A nanobody against bacterial BolA

The starting design was a nanobody modelled against the bacterial protein BolA, with its CDR loops spread across the target's strands and a neighbouring helix.

BolA sequence: MSRLMNRKQRIETALQKNLALAHLEVDDESSGHQVPQGSESHFKVVAVSNDFENKTKVARHRLINDFLKDEFKMGLHALSLHLYTNEEWQMQKAKGAPKTPDCQRMKK

Starting nanobody sequence: QVQLVESGGGLVQAGGSLRLSCAASRSLSRYATVGWYRQAPGKQRELVADIFSLGNTNYADSVKGRFTIARDNAKNTAYLQMNSLKPEDTAVYYCNAFRVGGGTENLWGQGTQVTVSS

In silico complex, binder last:
């Protein structure tokens, strides 16, 4: 089974093994760069985990890069990282809570 | 983008139960939280419950032990089981899905009325 996993699946597995995740997205963004199709070279990660508590953004990036070091050795070139604690996520959601949609529709 | 449609609201006597559903037009898996807010007349909209894609839940103190949130990614649906309903639970309940990471998506359903009679 593991011999059939692509890089997306390997990244997901590595992060799931090393983090207590509330949410994970891993997207292959290689097509948005000037690389051959199938390069699997550029990825975006969105992760929500309390394992990020009390860590700076730089420390969080180092943690993720360390978990994925074998992928970097095998051709991963770049990660775009969006990393939150559960509380940071809830605060972002609370800030983005809009006015009631019905109020907007009523005003026309 | 994803459309959210609530159902399952209605009139129920105090002590009764209702199950709200929120059906999405496509996958909810990219939305880190899915949940419900409610708004009673003359009151601010408040979070009732939400659930992260991998299962962590949050509940308002006023509903803990009575309400249970679940999400079924295979059916693109989230559920709010509401037990031991009280008149103060009367409100419009709105489904919400929220995603951040390369773009913010904050989706709301149209709302479903829940009325609990004493």
């Amino acid at each position: 089974m593991s011999r059939l996993m692509n890089r997306k699946q390997r990244i997901e597995t590595a992060l799931q093994k090393n983090l207590a995740l509330a949410h994970l997205e891993v997207d292959d963004e290689s097509s948005g760069h000037q690389v051959p199709q199938g390069s699997e070279s550029h990825f975006k990660v969105v992760a929500v985990s309390n394992d990020f508590e009390n860590k700076t953004k730089v420390a969080r990036h180092r943690l993720i890069n360390d978990f994925l070091k074998d992928e970097f050795k095998m051709g991963l070139h770049a990660l775009s990282l969006h990393l939150y604690t559960n509380e940071e996520w809830q605060m972002q959601k609370a800030k983005g809570a809009p006015k009631t949609p019905d109020c907007q529709r009523m005003k026309k | 983008q994803v459309q959210l449609v609530e159902s399952g609201g209605g009139l129920v006597q105090a002590g009764g139960s209702l199950r709200l559903s929120c059906a999405a037009s496509r996958s909810l898996s990219r939305y880190a939280t899915v949940g419900w807010y409610r708004q009673a007349p003359g009151k601010q909209r408040e979070l009732v419950a939400d659930i992260f894609s991998l299962g962590n839940t949050n509940y308002a103190d006023s509903v803990k032990g009575r309400f249970t949130i679940a999400r079924d990614n295979a059916k693109n649906t989230a559920y709010l089981q509401m037990n031991s309903l009280k008149p103060e639970d009367t409100a419009v309940y709105y489904c919400n899905a929220f995603r951040v990471g390369g773009g913010t998506e904050n989706l709301w359903g149209q709302g479903t009325q829940v009325t609990v009679s004493s």

Residues are numbered sequentially along each chain, without an antibody numbering scheme. All structures and binding outcomes here came from computer prediction, not measurement.

The target's helical Trp89 lay at the centre, touched by the binder's Ala32, Thr33, Phe52, Phe98 and Val100. On the strand side, the binder's Leu54 made a backbone hydrogen bond with the target's Ala22. Salt bridges joined the binder's Arg30 to the target's Glu25 and Asp27, and the binder's Asp50 to the target's Lys93. Each candidate was compared with the reference, the best design up to that point.

The first candidate combined Y31L and T33Y in CDR1 with F52G in CDR2, and was predicted to impair binding severely. No reliable pose emerged. The binder's Tyr31 had only grazed the target, but Thr33 had hydrogen-bonded to the target's Trp89, and Phe52 had packed against its Ala22, Val48, Asn86 and Trp89. Losing that ring was a plausible cause, although the changes could not be separated.

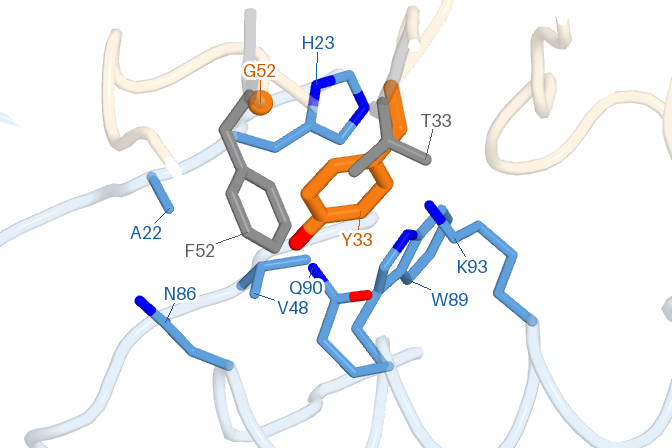
F52G and T33Y overlaid on the earlier pose near Val48 and Trp89, with old side chains gray, new ones orange and target residues blue. Each close-up shows one of several predicted models, with close polar atoms joined by dashes; the text goes by what most predictions agree on, which may be fewer bonds.

F52H alone was predicted to be strongly deleterious, and the model could not place the binder with confidence. Histidine is aromatic but smaller and more polar than phenylalanine, which probably suited the largely nonpolar patch around the target's Val48 and Trp89 poorly.

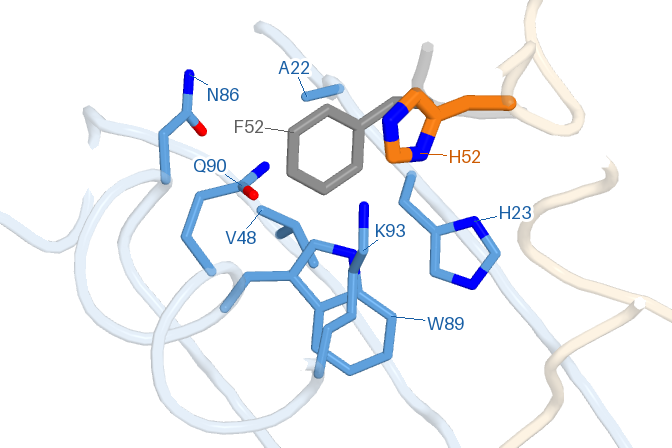
F52H beside the target's Ala22, Val48, Asn86 and Trp89.

Together, F52Y and N56L in CDR2 and N106S in CDR3 were predicted to improve binding. Tyr52 kept the ring's packing and added hydrogen bonds to the target's Asn86 and Gln90. Leu56 touched the target's Asn86 as well as Ala22, while Ser106 gave up a hydrogen bond to the backbone of the target's Gly96. The binder's Asn58 also gained a hydrogen bond to Asn86. No single change could yet be credited, and all three entered the new reference.

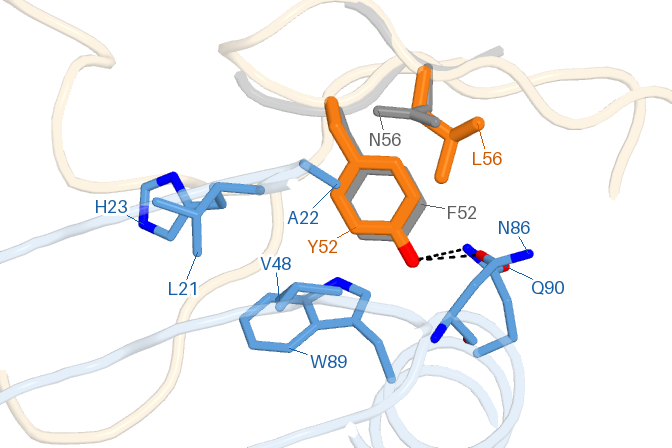
F52Y and N56L with the target's Ala22, Asn86, Trp89 and Gln90.

A candidate carrying Y31R in CDR1 with S53G and L54T in CDR2 was predicted to impair binding greatly. It had no dependable pose. The binder's Ser53 had hydrogen-bonded to the target's His23, and Leu54 had covered the target's Leu21, Ala22 and His23. Smaller residues may have weakened this hold on the strand.

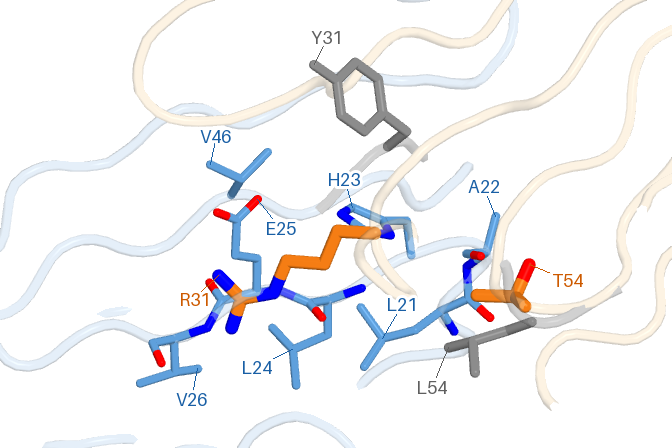
L54T and Y31R superimposed on the earlier pose near the target's Leu21, Ala22 and His23.

F98L, in CDR3, was predicted to be highly deleterious, leaving the binder's position uncertain. Phe98 had rested against the target's Trp89, Gln92 and Lys93. Leucine is also hydrophobic, so the loss suggested that the ring's size and flat shape mattered on this helix.

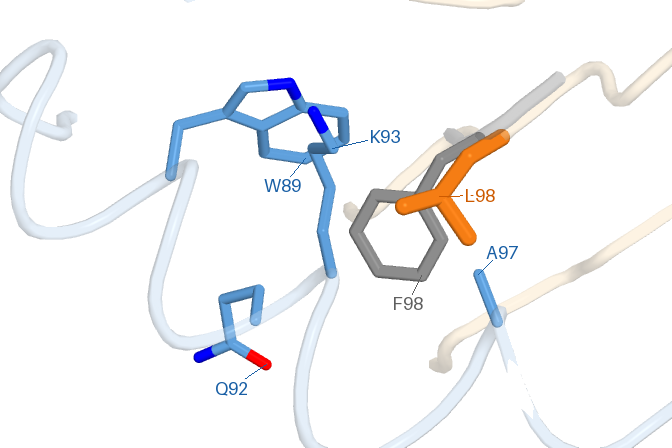
F98L near the target's Trp89, Gln92 and Lys93.

Combining L54S, N58G and F98T was predicted to impair binding sharply, again without a trustworthy pose. The binder lost side chains that had packed on the target's strand and helix, along with the one that hydrogen-bonded to the target's Asn86. Any of these losses could have contributed.

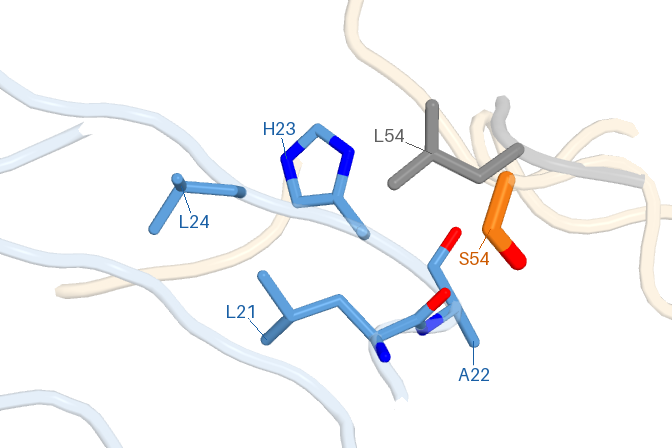
L54S laid onto the earlier pose beside the target's Leu21, Ala22 and His23.

The set T33D, F98Y and V100L was predicted to be strongly deleterious. Asp33 kept the hydrogen bond to the target's Trp89 and added a salt bridge with its Lys93, and Leu100 packed on the target's Tyr84 and Trp89 as valine had. Tyr98 lost touch with the target's Gln92, and the binder's Trp108 with the target's Ala97. These modest differences did not readily explain so large a drop.

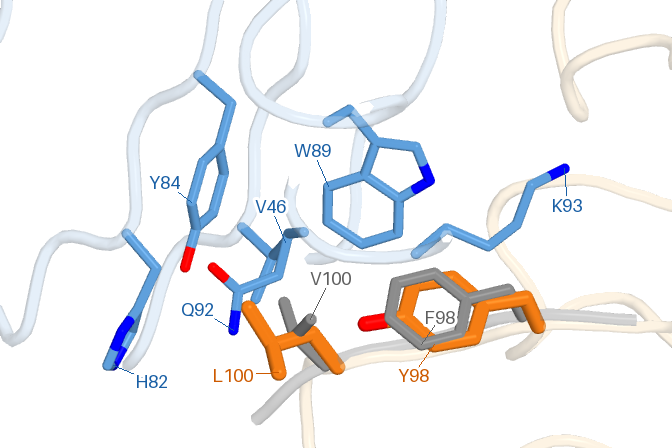
V100L and F98Y among the target's Tyr84, Trp89, Gln92 and Lys93.

A32I, T33Y and N58V together were predicted to impair binding substantially. Ile32 reached the target's Val48 and Tyr33 packed on its Trp89 and Lys93, but the pose shifted. The binder's Asp50, Tyr52 and position 58 lost their hydrogen bonds to the target's Gln90 or Asn86. The added bulk in CDR1 may have pushed CDR2 out of place.

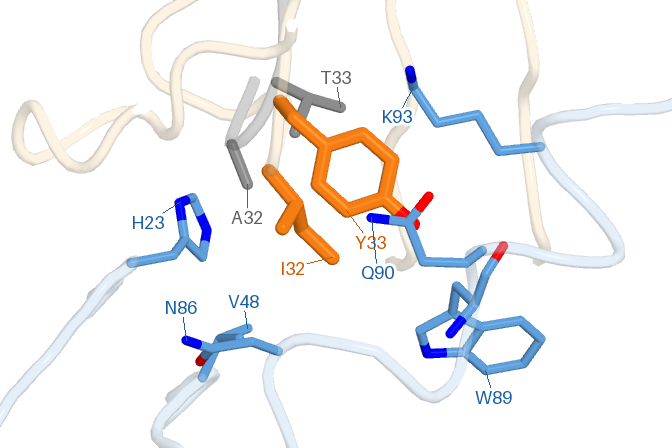
T33Y and A32I near the target's His23, Val48, Trp89 and Lys93.

Y52S was predicted to be severely deleterious, and no convincing pose was found. Serine retained a hydroxyl but was presumably too short to replace the ring against the target's Ala22, Val48, Asn86 and Trp89.

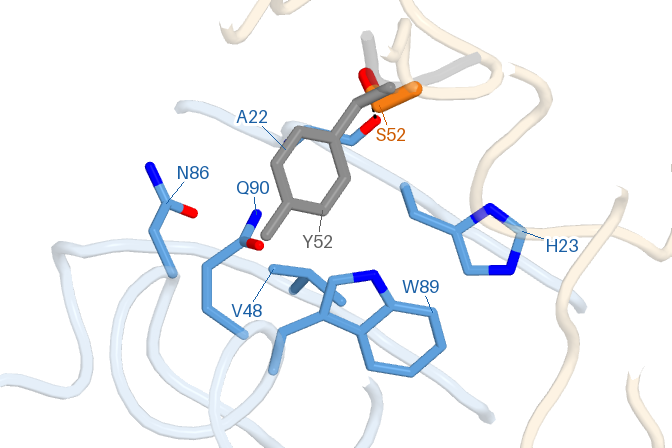
Y52S with the target's Ala22, Val48, Asn86 and Trp89.

F98M was predicted to impair binding greatly. Methionine touched only the target's Lys93, abandoning Trp89 and Gln92, and the binder's Tyr52 lost contact with the target's Asn86. Like leucine, this flexible chain seemed a poor substitute for a flat ring.

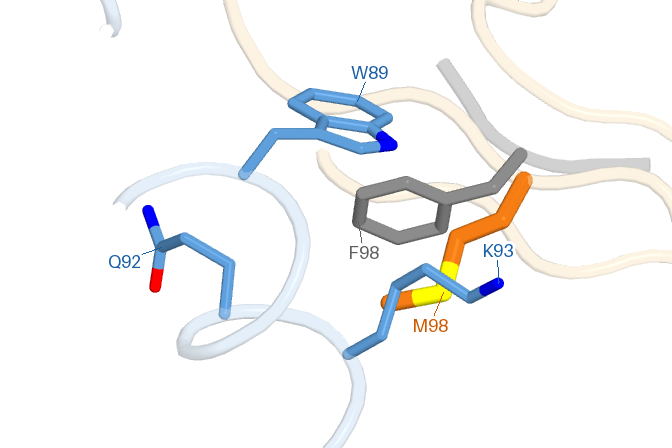
F98M beside the target's Trp89, Gln92 and Lys93.

The CDR3 changes N96Y, R99E and V100R were jointly predicted to be highly deleterious. The model settled on no clear pose. The binder's Asn96 had made little contact, but Arg99 had paired with the target's Glu25, which glutamate could repel. Arg100 also brought a charge where valine had packed on the target's Tyr84 and Trp89.

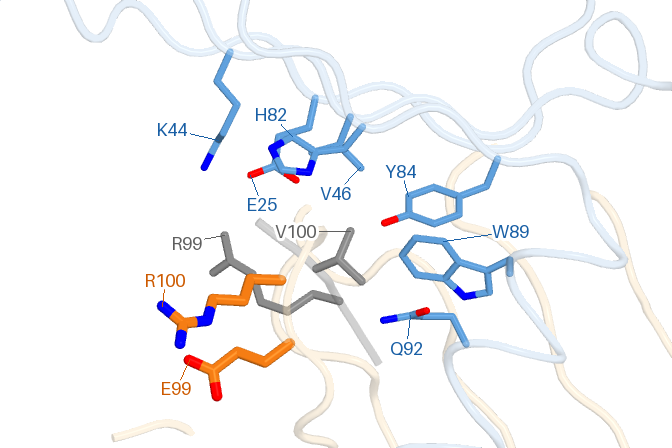
V100R and R99E overlaid on the earlier pose near the target's Glu25, Lys44, Tyr84 and Trp89.

Y52F, which restored the original residue, was predicted to improve binding. Phenylalanine kept the same packing partners while dropping the hydrogen bonds to the target's Asn86 and Gln90. Perhaps those bonds had not repaid the cost of taking a hydroxyl out of water. This candidate became the reference, retaining Leu56 and Ser106, and it implied that those changes, rather than tyrosine, had driven the earlier gain.

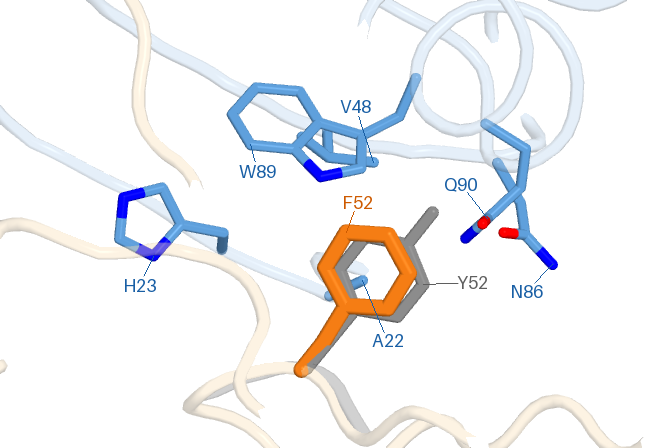
Y52F with the target's Val48, Asn86, Trp89 and Gln90.

R30K, S53A and R99S in combination were predicted to impair binding severely, with no reliable placement of the binder. Lysine kept the positive charge but lacked the broad guanidinium group with which Arg30 had bridged the target's Glu25 and Asp27. Ala53 could not make serine's hydrogen bond to the target's His23. Arg99 had only brushed the target in this reference.

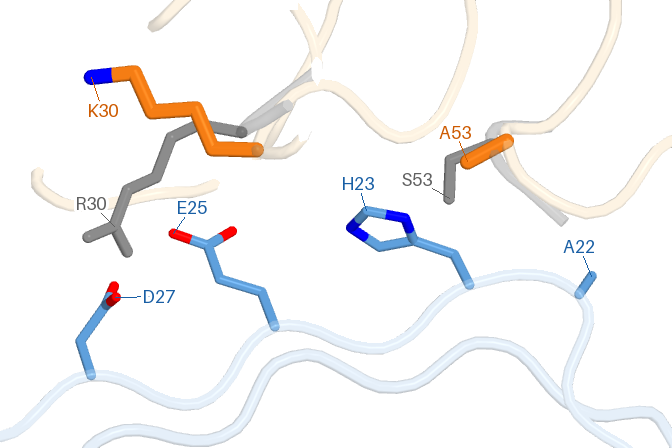
R30K and S53A near the target's His23, Glu25 and Asp27.

R99Y was predicted to be strongly deleterious. Tyrosine formed hydrogen bonds to the target's Glu25 and Lys44, yet the binder's Arg30 lost its packing on Glu25 and its salt bridge to the target's Asp27. The new ring may have displaced a more valuable interaction.

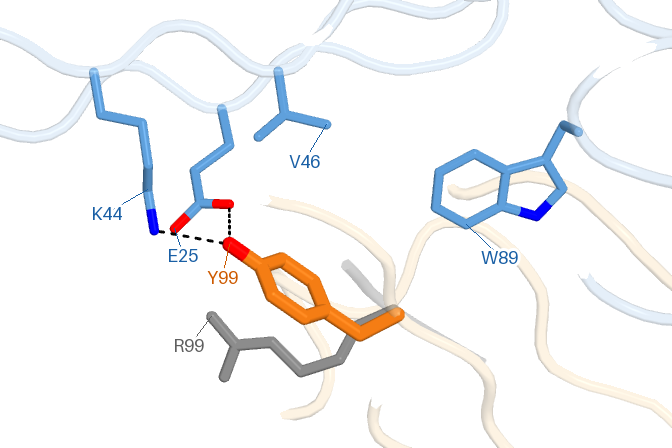
R99Y beside the target's Glu25, Lys44 and Val46.

The candidate with Y31F, F52W and V100A was predicted to impair binding greatly. Phe31 remained peripheral, Trp52 extended to the target's Gln90, and Ala100 no longer reached the target's Tyr84. The pose moved, and the binder's Thr33 came away from the target's Trp89. Either the larger ring or the shortened side chain at position 100 could have unsettled the fit.

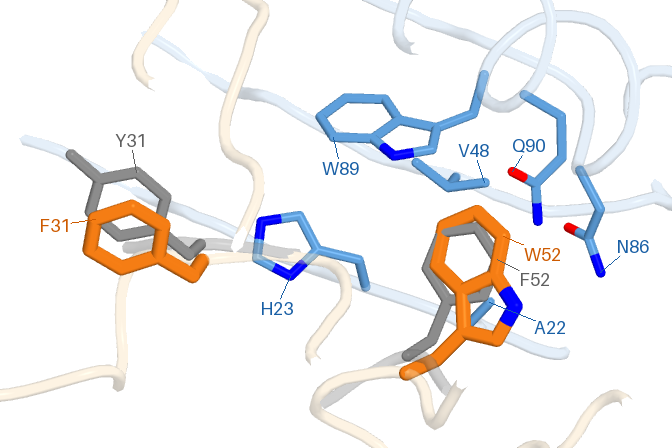
F52W and Y31F near the target's His23, Trp89 and Gln90.

S53G on its own was predicted to be deleterious. The hydrogen bond to the target's His23 disappeared, as did the packing of the binder's Leu54 on that residue. Serine therefore seemed to help position its neighbour as well as making its own contact.

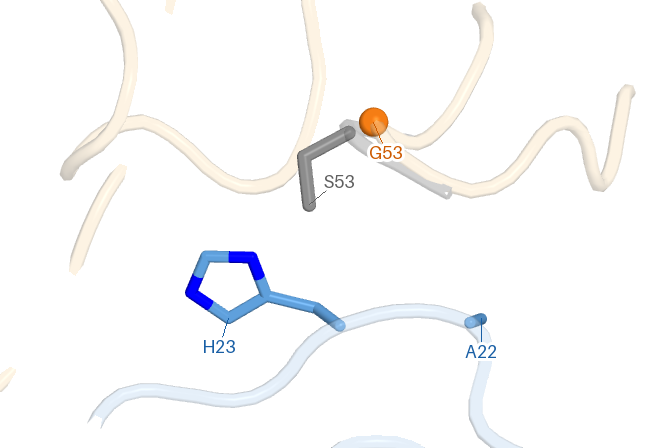
S53G beside the target's Ala22 and His23.

S29Y, in CDR1, was predicted to impair binding substantially. Serine had scarcely met the target, whereas tyrosine packed on the target's Glu25 and hydrogen-bonded to the backbone of its Val26. However, the binder's Arg30 now lay near the target's like-charged Lys44, and its Phe52 and Asn58 lost contact with the target's Asn86. A gain at the rim apparently came at the centre's expense.

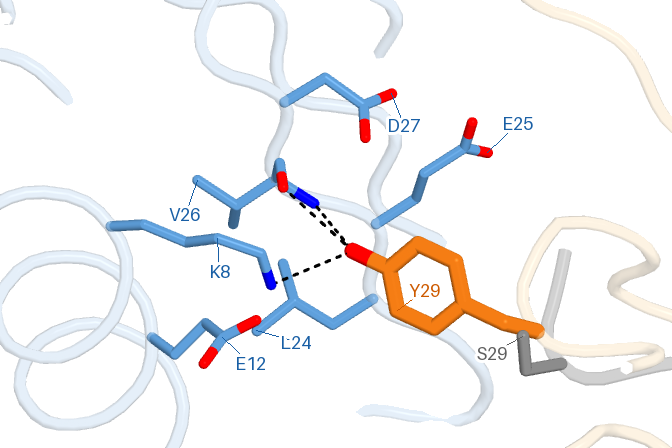
S29Y near the target's Glu25, Val26 and Asp27.

The best design overall was the Y52F candidate, which differed from the start only by N56L and N106S. It had a confidently modelled interface and was predicted to improve binding greatly over the start. The wider packing of Leu56 offered one explanation, but the two changes were never tested apart.

Final nanobody sequence: QVQLVESGGGLVQAGGSLRLSCAASRSLSRYATVGWYRQAPGKQRELVADIFSLGLTNYADSVKGRFTIARDNAKNTAYLQMNSLKPEDTAVYYCNAFRVGGGTESLWGQGTQVTVSS

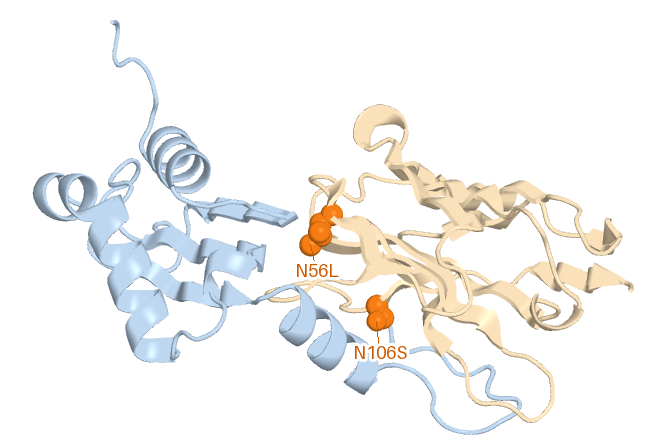
The final complex, with BolA pale blue, the binder pale orange and the side chains changed from the start as orange spheres.

The predictions favored a binder that surrounded BolA's Trp89 with phenylalanines at positions 52 and 98, the former preferred even over tyrosine. Compact Ala32, Thr33 and Val100 completed that cluster, though they were only ever changed alongside other residues. Along the target's strands, the favored binder offered a hydroxyl at 53 for His23, leucines at 54 and 56 against Ala22, and arginine at 30 for Glu25 and Asp27. The predictions argued against small or polar residues at 52, aliphatic replacements at 98, and tyrosine at 29 or 99, where new contacts came with the loss of established ones.